Substitutions in a minibinder designed against ribosomal protein uL24

The binder covered a surface of large ribosomal subunit protein uL24 from Herpetosiphon aurantiacus that was made up of strands, adjoining loops and a short helical turn. Exposed leucines, valines and a methionine lay there among many lysines and arginines. All structures and binding outcomes described here were predicted by computer, and none was measured.

Target sequence: MHVKKGDRVVVLSGREKGREGVIKLSLPKKERVVVENVNIVKKHVKPMGNRQGGILEVEAALHVSKVMLICPACGKPSRTGHRVNDEGKKVRVCKQCNADVA

Starting binder sequence: GEYDEDYYVDRFIEAIIMVAAYLGMSPEEVMKELGLDEDFGDDEAVEIAYQIGYTPEMDEDEFVRRLIEFLRERRAQ

Structure prediction before any mutation:
């Protein structure tokens, strides 16, 4: 998955197009992310035990194809490549500025 | 059916987010208490469905309610 928890991303399509936020949850095997303050939906909930019903606002998950990394080095939305660093670990590389993306 | 697992898994992700909001927890904390991490597989999600008696006809409120009760039972142990 080209993004991970802690990345700043922009939404590429749909109702939230152009919105930016930080990924607070990533589910790689499900190809989903939850982006802070993005894709907020209101749920009408029934009374449950001692709790009143009402409106609950939640950040719903987005498919990863709908988001793009905002590179922390250059500040631009960018696709990433990969390289192997001096420690033998695979790291992401910003295709706009060639900086490593942690 | 052959599509039930995909449909259930999507509902399960939404239910985790709802439970987190209800309980004042992060989704990660809810997942941890369910025995899951970010790399959970479909089999792990389906096992929880079996334990709470999930059916495809179950509405979202009932699904969330059963997950909350499931978590409370695990905390009580």
């Amino acid at each position: 998955m080209h993004v991970k928890k802690g990345d700043r991303v922009v939404v590429l399509s749909g109702r939230e197009k152009g919105r930016e936020g930080v990924i607070k949850l990533s589910l790689p095997k499900k190809e989903r992310v939850v982006v802070e303050n993005v894709n907020i939906v209101k749920k009408h909930v029934k009374p449950m035990g001692n709790r009143q019903g009402g409106i609950l606002e939640v950040e719903a998950a987005l498919h990863v194809s709908k988001v793009m990394l905002i590179c922390p080095a250059c500040g631009k939305p960018s696709r990433t490549g990969h390289r192997v660093n001096d420690e033998g670990k695979k790291v992401r590389v910003c295709k706009q500025c060639n900086a490593d993306v942690a | 059916g052959e599509y039930d697992e995909d449909y259930y898994v999507d509902r399960f992700i939404e239910a985790i987010i709802m439970v987190a909001a209800y309980l004042g927890m992060s989704p990660e904390e809810v997942m941890k208490e369910l025995g899951l991490d970010e790399d959970f597989g479909d089999d792990e999600a389906v096992e929880i469905a079996y334990q709470i008696g999930y059916t495809p006809e179950m509405d979202e409120d009932e699904f969330v309610r059963r997950l909350i009760e499931f978590l409370r039972e695990r905390r009580a142990q």

The binder had 77 residues and four helices. Its first helix lay against target Leu27, Leu56 and Val58, while acidic side chains formed salt bridges with target Lys5, Lys30, Arg32, Lys43 and Lys46. Each variant was built on and compared with the reference, the best design up to that point. All substitutions were in the binder.

(1) Glu14Leu, in helix 1, was predicted to strengthen binding greatly. The glutamate had only grazed target Ala60 and Ala61, and the leucine made similarly light contact with target Val41, Lys43 and Val58. Elsewhere, binder Asp6 gained a salt bridge to target Arg32, and binder Ile13 packed against the same arginine. The leucine's own contacts hardly explained so large an effect, but removing a carboxylate from a mostly nonpolar patch may have let the helix settle better. This variant became the reference.

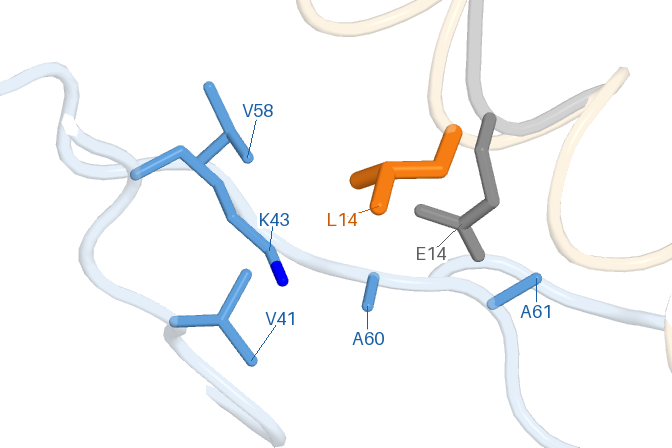
Glu14Leu near target Val41, Lys43, Val58, Ala60 and Ala61, with the old side chain in gray, the new one in orange and target residues in blue. Here and below, any dashes link polar atoms that lie close in one sampled model; the discussion ignores those that don't recur across predictions.

(2) Ile13Lys + Ala21Val + Asp39Glu + Asp42Tyr was strongly disfavored by the calculation, and the binder could not be placed reliably. In the reference, Ile13 had rested on target Leu27 and Arg32, and Ala21 on target Leu56. The backbone of binder Asp39 had hydrogen-bonded to target Lys29, and Asp42 had paired with target Lys30. Adding a positive charge near an arginine and removing a salt bridge were both plausible costs, although neither was tested alone.

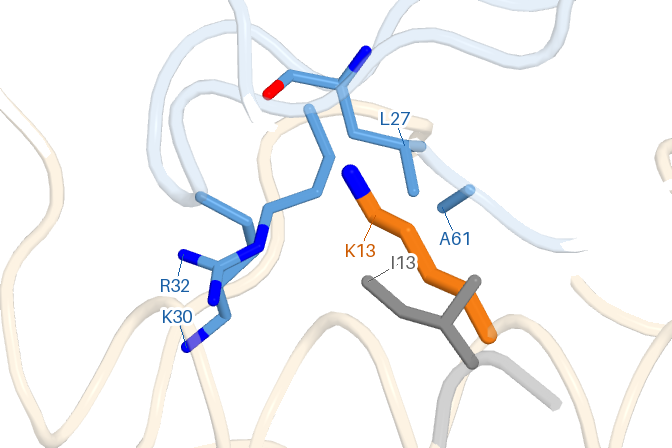
Ile13Lys near target Leu27, Lys30, Arg32 and Ala61, with the variant laid onto the earlier design's pose.

(3) Asp10Glu + Leu14Ser + Asp42Glu + Arg65Phe was predicted to impair binding severely, leaving no dependable model of the complex. Binder Asp10 and Asp42 had formed salt bridges with target Arg32 and Lys30, and Arg65 in helix 4 had lain against target Met48. Both acids kept their charge but grew longer, while serine made position 14 polar again. The loss of the leucine was a reasonable suspect given variant 1, but any of the four could have contributed.

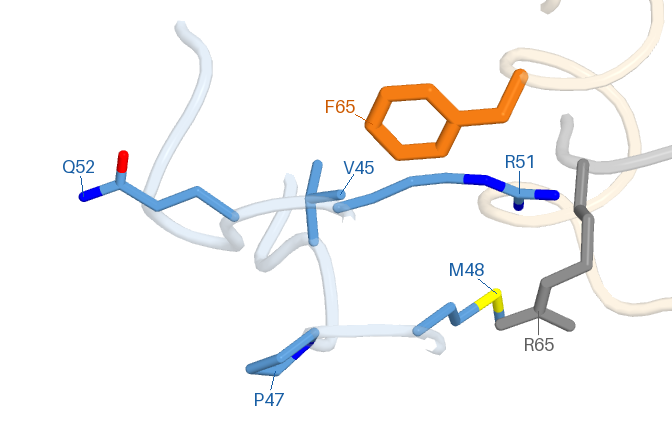
Arg65Phe with target Val45, Pro47, Met48, Arg51 and Gln52.

(4) Tyr22Lys was predicted to weaken binding. The tyrosine, near the end of helix 1, had packed against target Met48 and Arg51. Lysine retained only the methionine contact, and binder Arg65 lost its own contact with that residue. An aromatic ring probably offered this target loop a broader surface than lysine could, without bringing a positive charge close to target Arg51.

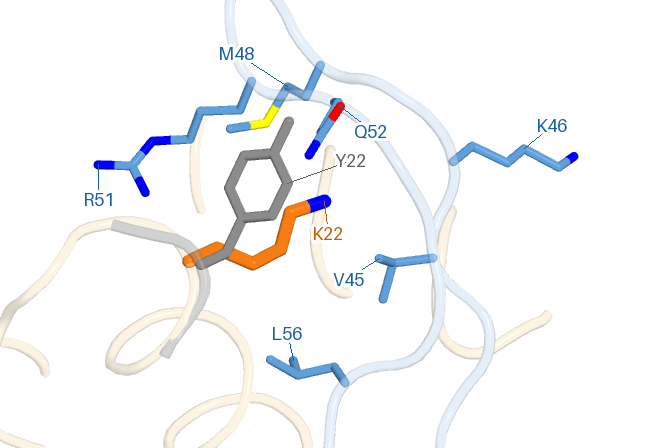
Tyr22Lys among target Val45, Lys46, Met48, Arg51, Gln52 and Leu56.

(5) For Ile13Trp + Phe40Tyr + Glu60Tyr + Arg72Trp, predicted binding weakened sharply and no trustworthy pose emerged. Binder Ile13 had contacted target Leu27 and Arg32, Phe40 had contacted target Leu27 and Lys30, and Glu60 had made a salt bridge with target Lys43. Replacing Arg72 removed a like charge near target Arg51, but any benefit was outweighed. Crowding around target Leu27 or the loss of the salt bridge could have been responsible.

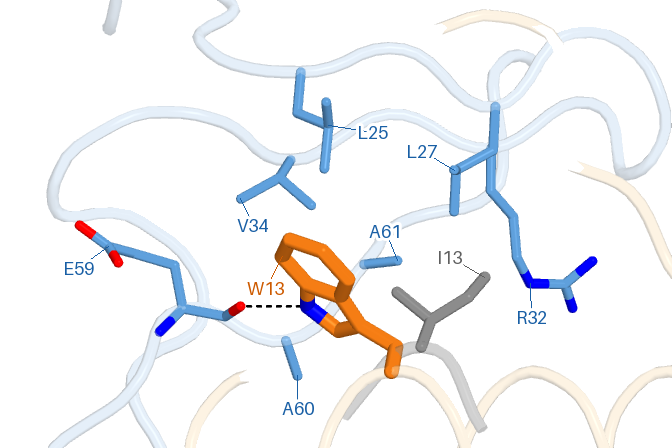
Ile13Trp with target Leu25, Leu27, Arg32, Val34 and Ala61.

(6) Met18Glu was disfavored by the calculation. The methionine in helix 1 had reached both target Lys43 and Leu56, whereas glutamate touched only the lysine and formed no salt bridge with it. New contacts of binder Leu14 with target Ala60 and of binder Asp39 with target Lys29 did not compensate. The site appeared to suit a nonpolar chain better than an opposite charge.

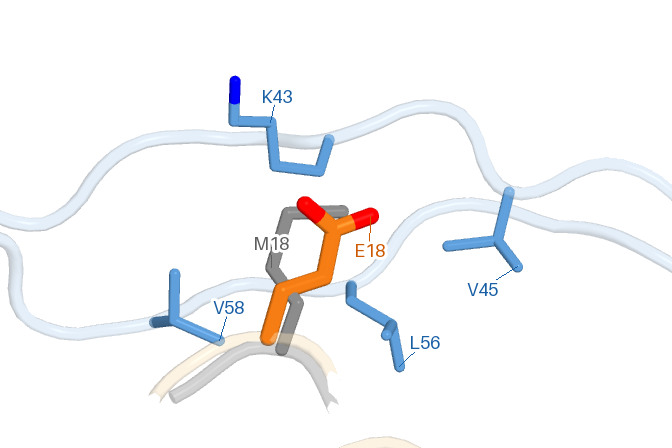
Met18Glu beside target Lys43, Val45, Leu56 and Val58.

(7) Met18Gln was also predicted to impair binding. Like glutamate, glutamine stayed against target Lys43 and lost target Leu56, while binder Leu14 again picked up target Ala60. Because the neutral amide was disfavored as well, the shared cost was more likely a polar tip in place of methionine's thioether than charge itself.

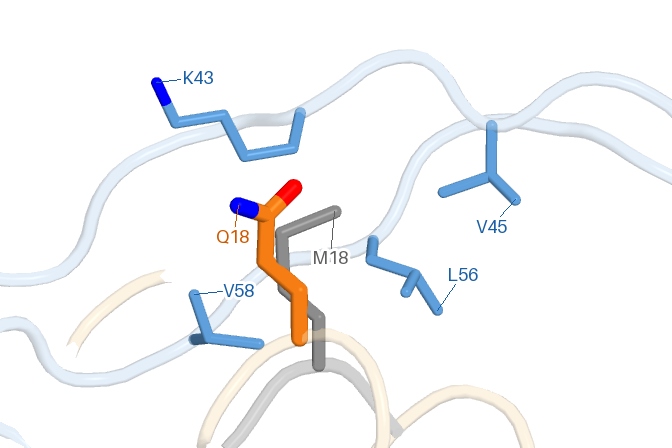
Met18Gln beside target Lys43, Val45, Leu56 and Val58.

(8) Val9Phe was predicted to improve binding. Valine, in helix 1, had contacted target Lys30 and Arg32, and the larger ring lay against target Leu27 and Lys30. Binder Asp6 switched its salt bridge from target Arg32 to Lys30, and binder Asp42 packed against that lysine. Binder Ile13 lost target Arg32, and Phe40 lost target Lys30. The gain probably came from the ring covering both the exposed leucine and the aliphatic stem of the lysine. This variant became the reference.

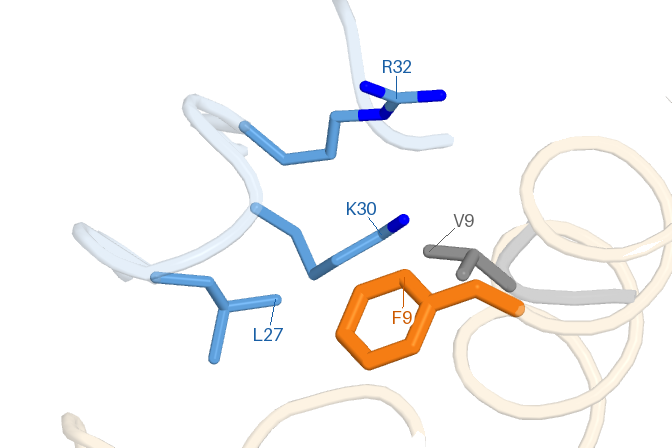
Val9Phe against target Leu27, Lys30 and Arg32.

(9) Ile68Met left predicted binding essentially unchanged. Both side chains packed from helix 4 onto target Met48, suggesting that either nonpolar shape could serve there. The reference kept its isoleucine.

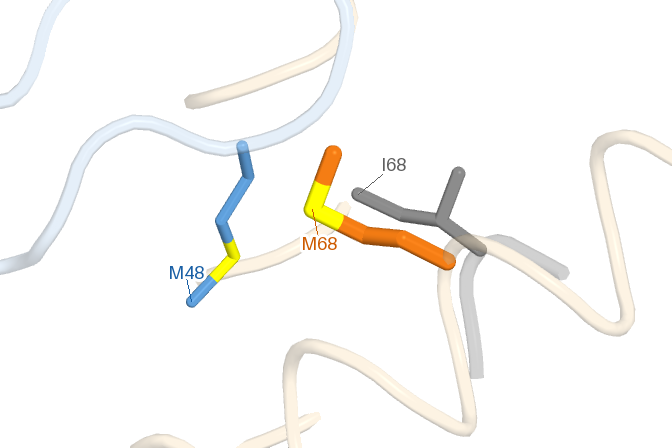
Ile68Met next to target Met48.

(10) The calculation disfavored Phe9Leu + Tyr22Phe + Glu28Ile + Arg72Gly. Leu9 kept target Lys30 but no longer reached target Leu27. Phe22 preserved the packing on target Val45, Met48 and Arg51, although the backbone hydrogen bond to Arg51 disappeared. Ile28 still touched target Leu25 but could not form the salt bridge with target Lys5, and position 72 made no lasting contact in either form. Binder Asp6 and Asp42 lost contacts with target Lys30, which Phe40 regained, and binder Met18 lost target Leu56. The cost could not be assigned to any one substitution.

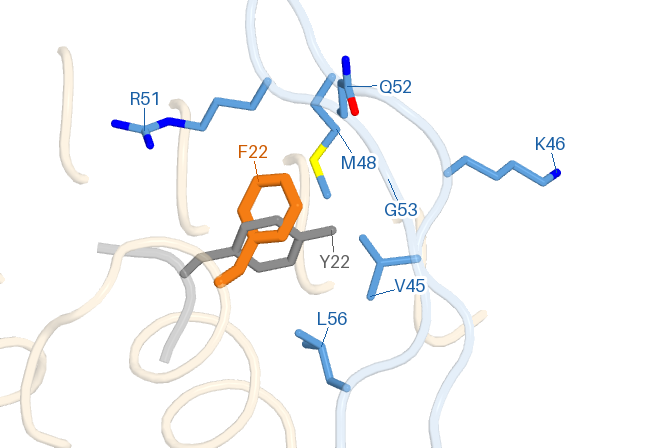
Tyr22Phe among target Val45, Lys46, Met48, Arg51 and Leu56.

(11) Ile17Val + Ala21Ile + Leu23Met + Asp61Gln made no appreciable difference to predicted binding. Positions 17 and 21 stayed on target Val58 and Leu56, respectively, while position 23 lost its faint contact with target Arg51. Gln61 kept the aspartate's packing on target Val45 and Lys46 and added a hydrogen bond to the backbone of Lys46. Other contacts shifted both ways, including a restored salt bridge from binder Asp6 to target Arg32 and lost packing of binder Ile68 on target Met48. Gains and losses may have canceled, and none of the substitutions was retained.

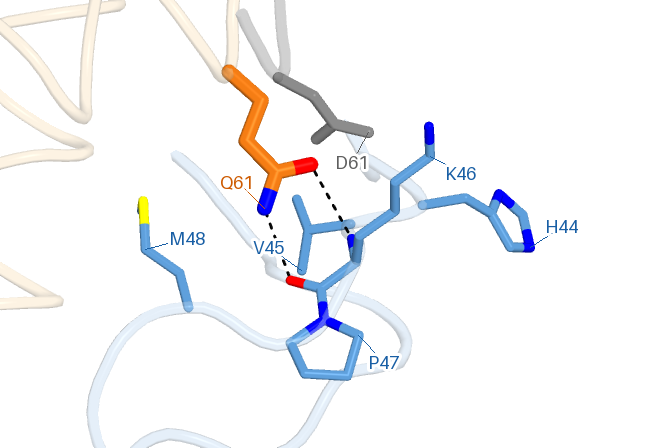
Asp61Gln alongside target His44, Val45, Lys46, Pro47 and Met48.

(12) Gly41Tyr was predicted to weaken binding substantially. The glycine, in the loop before helix 3, had only skirted target Lys29 and Lys30. Tyrosine packed against Lys29, but binder Met18 lost target Leu56 in another part of the interface. These contacts did not account for the size of the effect. The loop may have needed glycine's backbone freedom, or the ring may have shifted the binder.

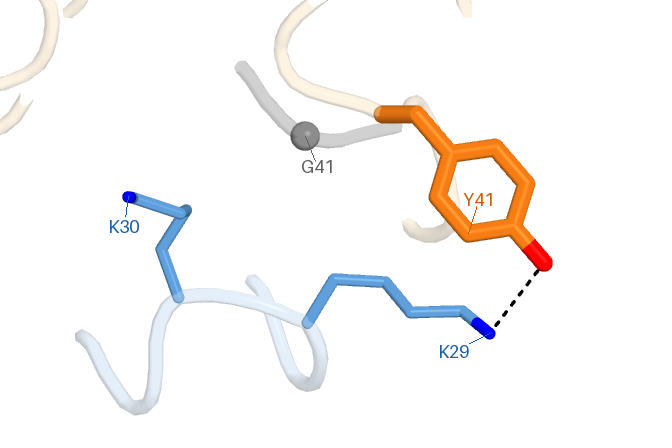
Gly41Tyr near target Lys29 and Lys30.

(13) Asp10His + Leu14Tyr + Asp61Gln + Arg65Met was heavily disfavored by the calculation, and its position on the target was uncertain. Histidine replaced the acid paired with target Arg32, and tyrosine brought a bulky polar ring to the patch near target Val41 and Val58. Binder positions 61 and 65 had contacted target Val45 and Lys46, and target Met48, respectively. Since Gln61 had been tolerated in variant 11, the other three substitutions were the likelier causes.

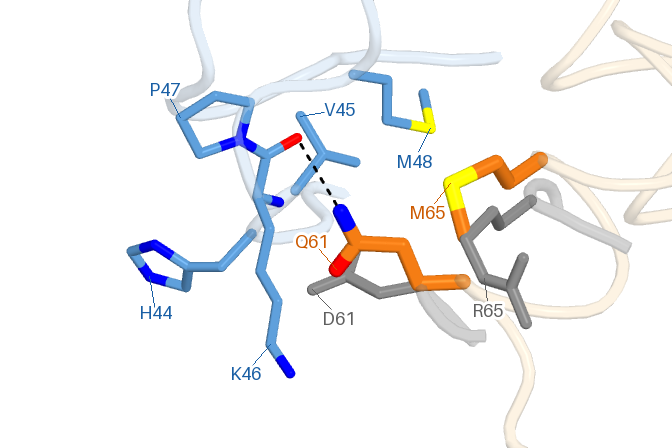
Asp61Gln and Arg65Met with target His44, Val45, Lys46, Pro47 and Met48.

(14) Leu14Thr + Leu23Asp + Glu38Gln + Val64Pro was predicted to impair binding. Asp23 turned a slight contact with target Arg51 into a salt bridge, and binder Phe9 and Ile13 gained packing on target Arg32. Thr14 no longer brushed target Val41, Gln38 remained at the margin of target Ser26 to Lys29, and position 64 had no persistent contact before or after. The contacts did not explain the decline. A more polar position 14, or a proline disturbing helix 4, may have outweighed the new ion pair.

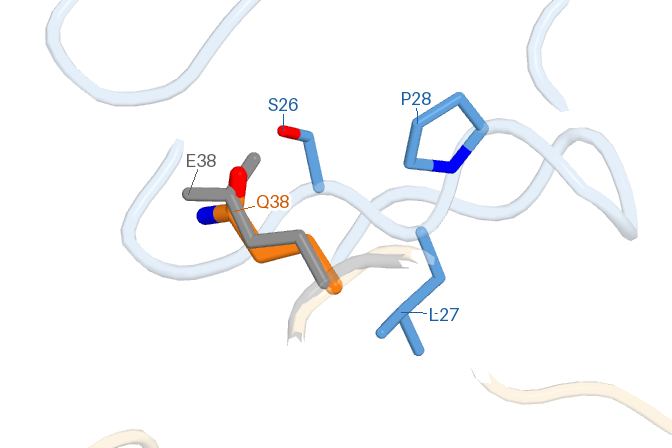
Glu38Gln near target Ser26, Leu27 and Pro28.

(15) Glu28Asp + Phe40Pro + Asp59Ser + Asp61Gln was favored by the calculation. Asp28 kept the salt bridge to target Lys5 but lost target Leu25. Pro40 only grazed target Leu27, on which the phenylalanine had packed, and binder Met31 lost both target leucines. In exchange, binder Asp39 packed against target Leu27 and Pro28, and binder Asp37 formed a salt bridge with target Lys29. Ser59 gave up the salt bridge to target Lys46, while Gln61 hydrogen-bonded to that residue's backbone. Proline may have reshaped the acidic loop to fit better, but no substitution could be credited alone. All four were carried into the new reference.

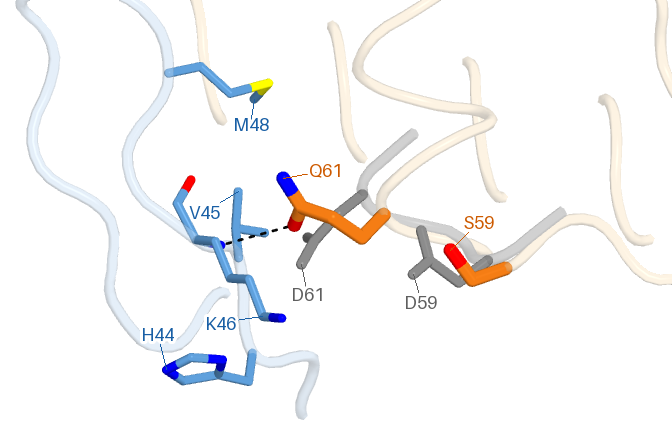
Asp61Gln and Asp59Ser beside target His44, Val45, Lys46 and Met48.

(16) With Asp39Glu, binding was predicted to weaken. The aspartate had packed against target Leu27, Pro28 and Lys29, and had hydrogen-bonded to Lys29 through both its backbone and its side chain. Glutamate kept only the contact with Pro28 and the bond from its own backbone, although binder Met31 regained target Leu25. The extra methylene probably carried the carboxylate beyond the target backbone at the start of the helical turn.

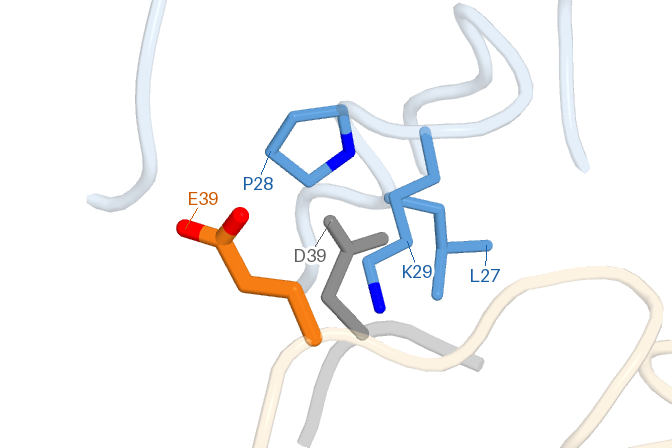
Asp39Glu against target Leu27, Pro28 and Lys29.

(17) Ile68Met, made on the newer reference, again had no clear effect on predicted binding. Methionine preserved the packing on target Met48. Binder Arg72 no longer lay close to target Arg51, but this separation of like charges brought no evident benefit, and isoleucine was kept.

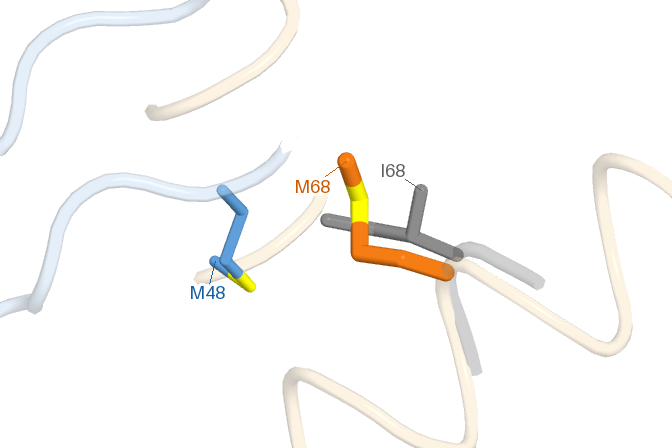
Ile68Met next to target Met48.

The best design was variant 15, which carried Val9Phe + Glu14Leu + Glu28Asp + Phe40Pro + Asp59Ser + Asp61Gln. It was predicted to bind far more strongly than the starting design, and its interface was modelled with confidence.

Final binder sequence: GEYDEDYYFDRFILAIIMVAAYLGMSPDEVMKELGLDEDPGDDEAVEIAYQIGYTPEMSEQEFVRRLIEFLRERRAQ

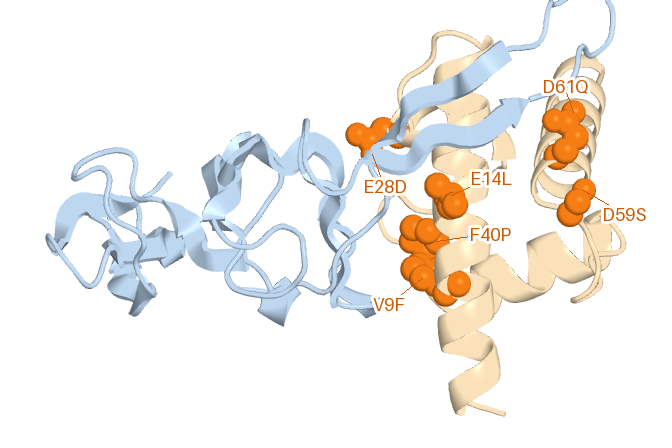
The final complex, with the target in pale blue, the binder in pale orange and the side chains that differ from the start as orange spheres.

Overall, the predictions favored a largely nonpolar face on binder helix 1. Single substitutions supported an aromatic ring at position 9 over target Leu27 and Lys30, leucine at 14 near target Val41 and Val58, methionine at 18 beside target Lys43, and tyrosine at 22 against target Met48 and Arg51. Binder Ile13, Ile17 and Ala21 completed this face on target Leu27, Val58 and Leu56, and either isoleucine or methionine served at position 68.

Around that face, the favored design paired acids with the target's basic residues: binder Asp6 and Asp42 with target Lys30, Asp10 with Arg32, Asp28 with Lys5, Asp37 and Glu44 with Lys29, and Glu60 with Lys43. Most of these pairs were never tested singly. Binder Asp39 and Gln61 added hydrogen bonds to the target backbone, with the shorter acid preferred at 39. The predictions argued against glutamate at 14, polar side chains at 18, lysine at 22 and a bulky replacement for Gly41, and they suggested that a nearby target lysine was not reason enough to put an acid on the nonpolar face.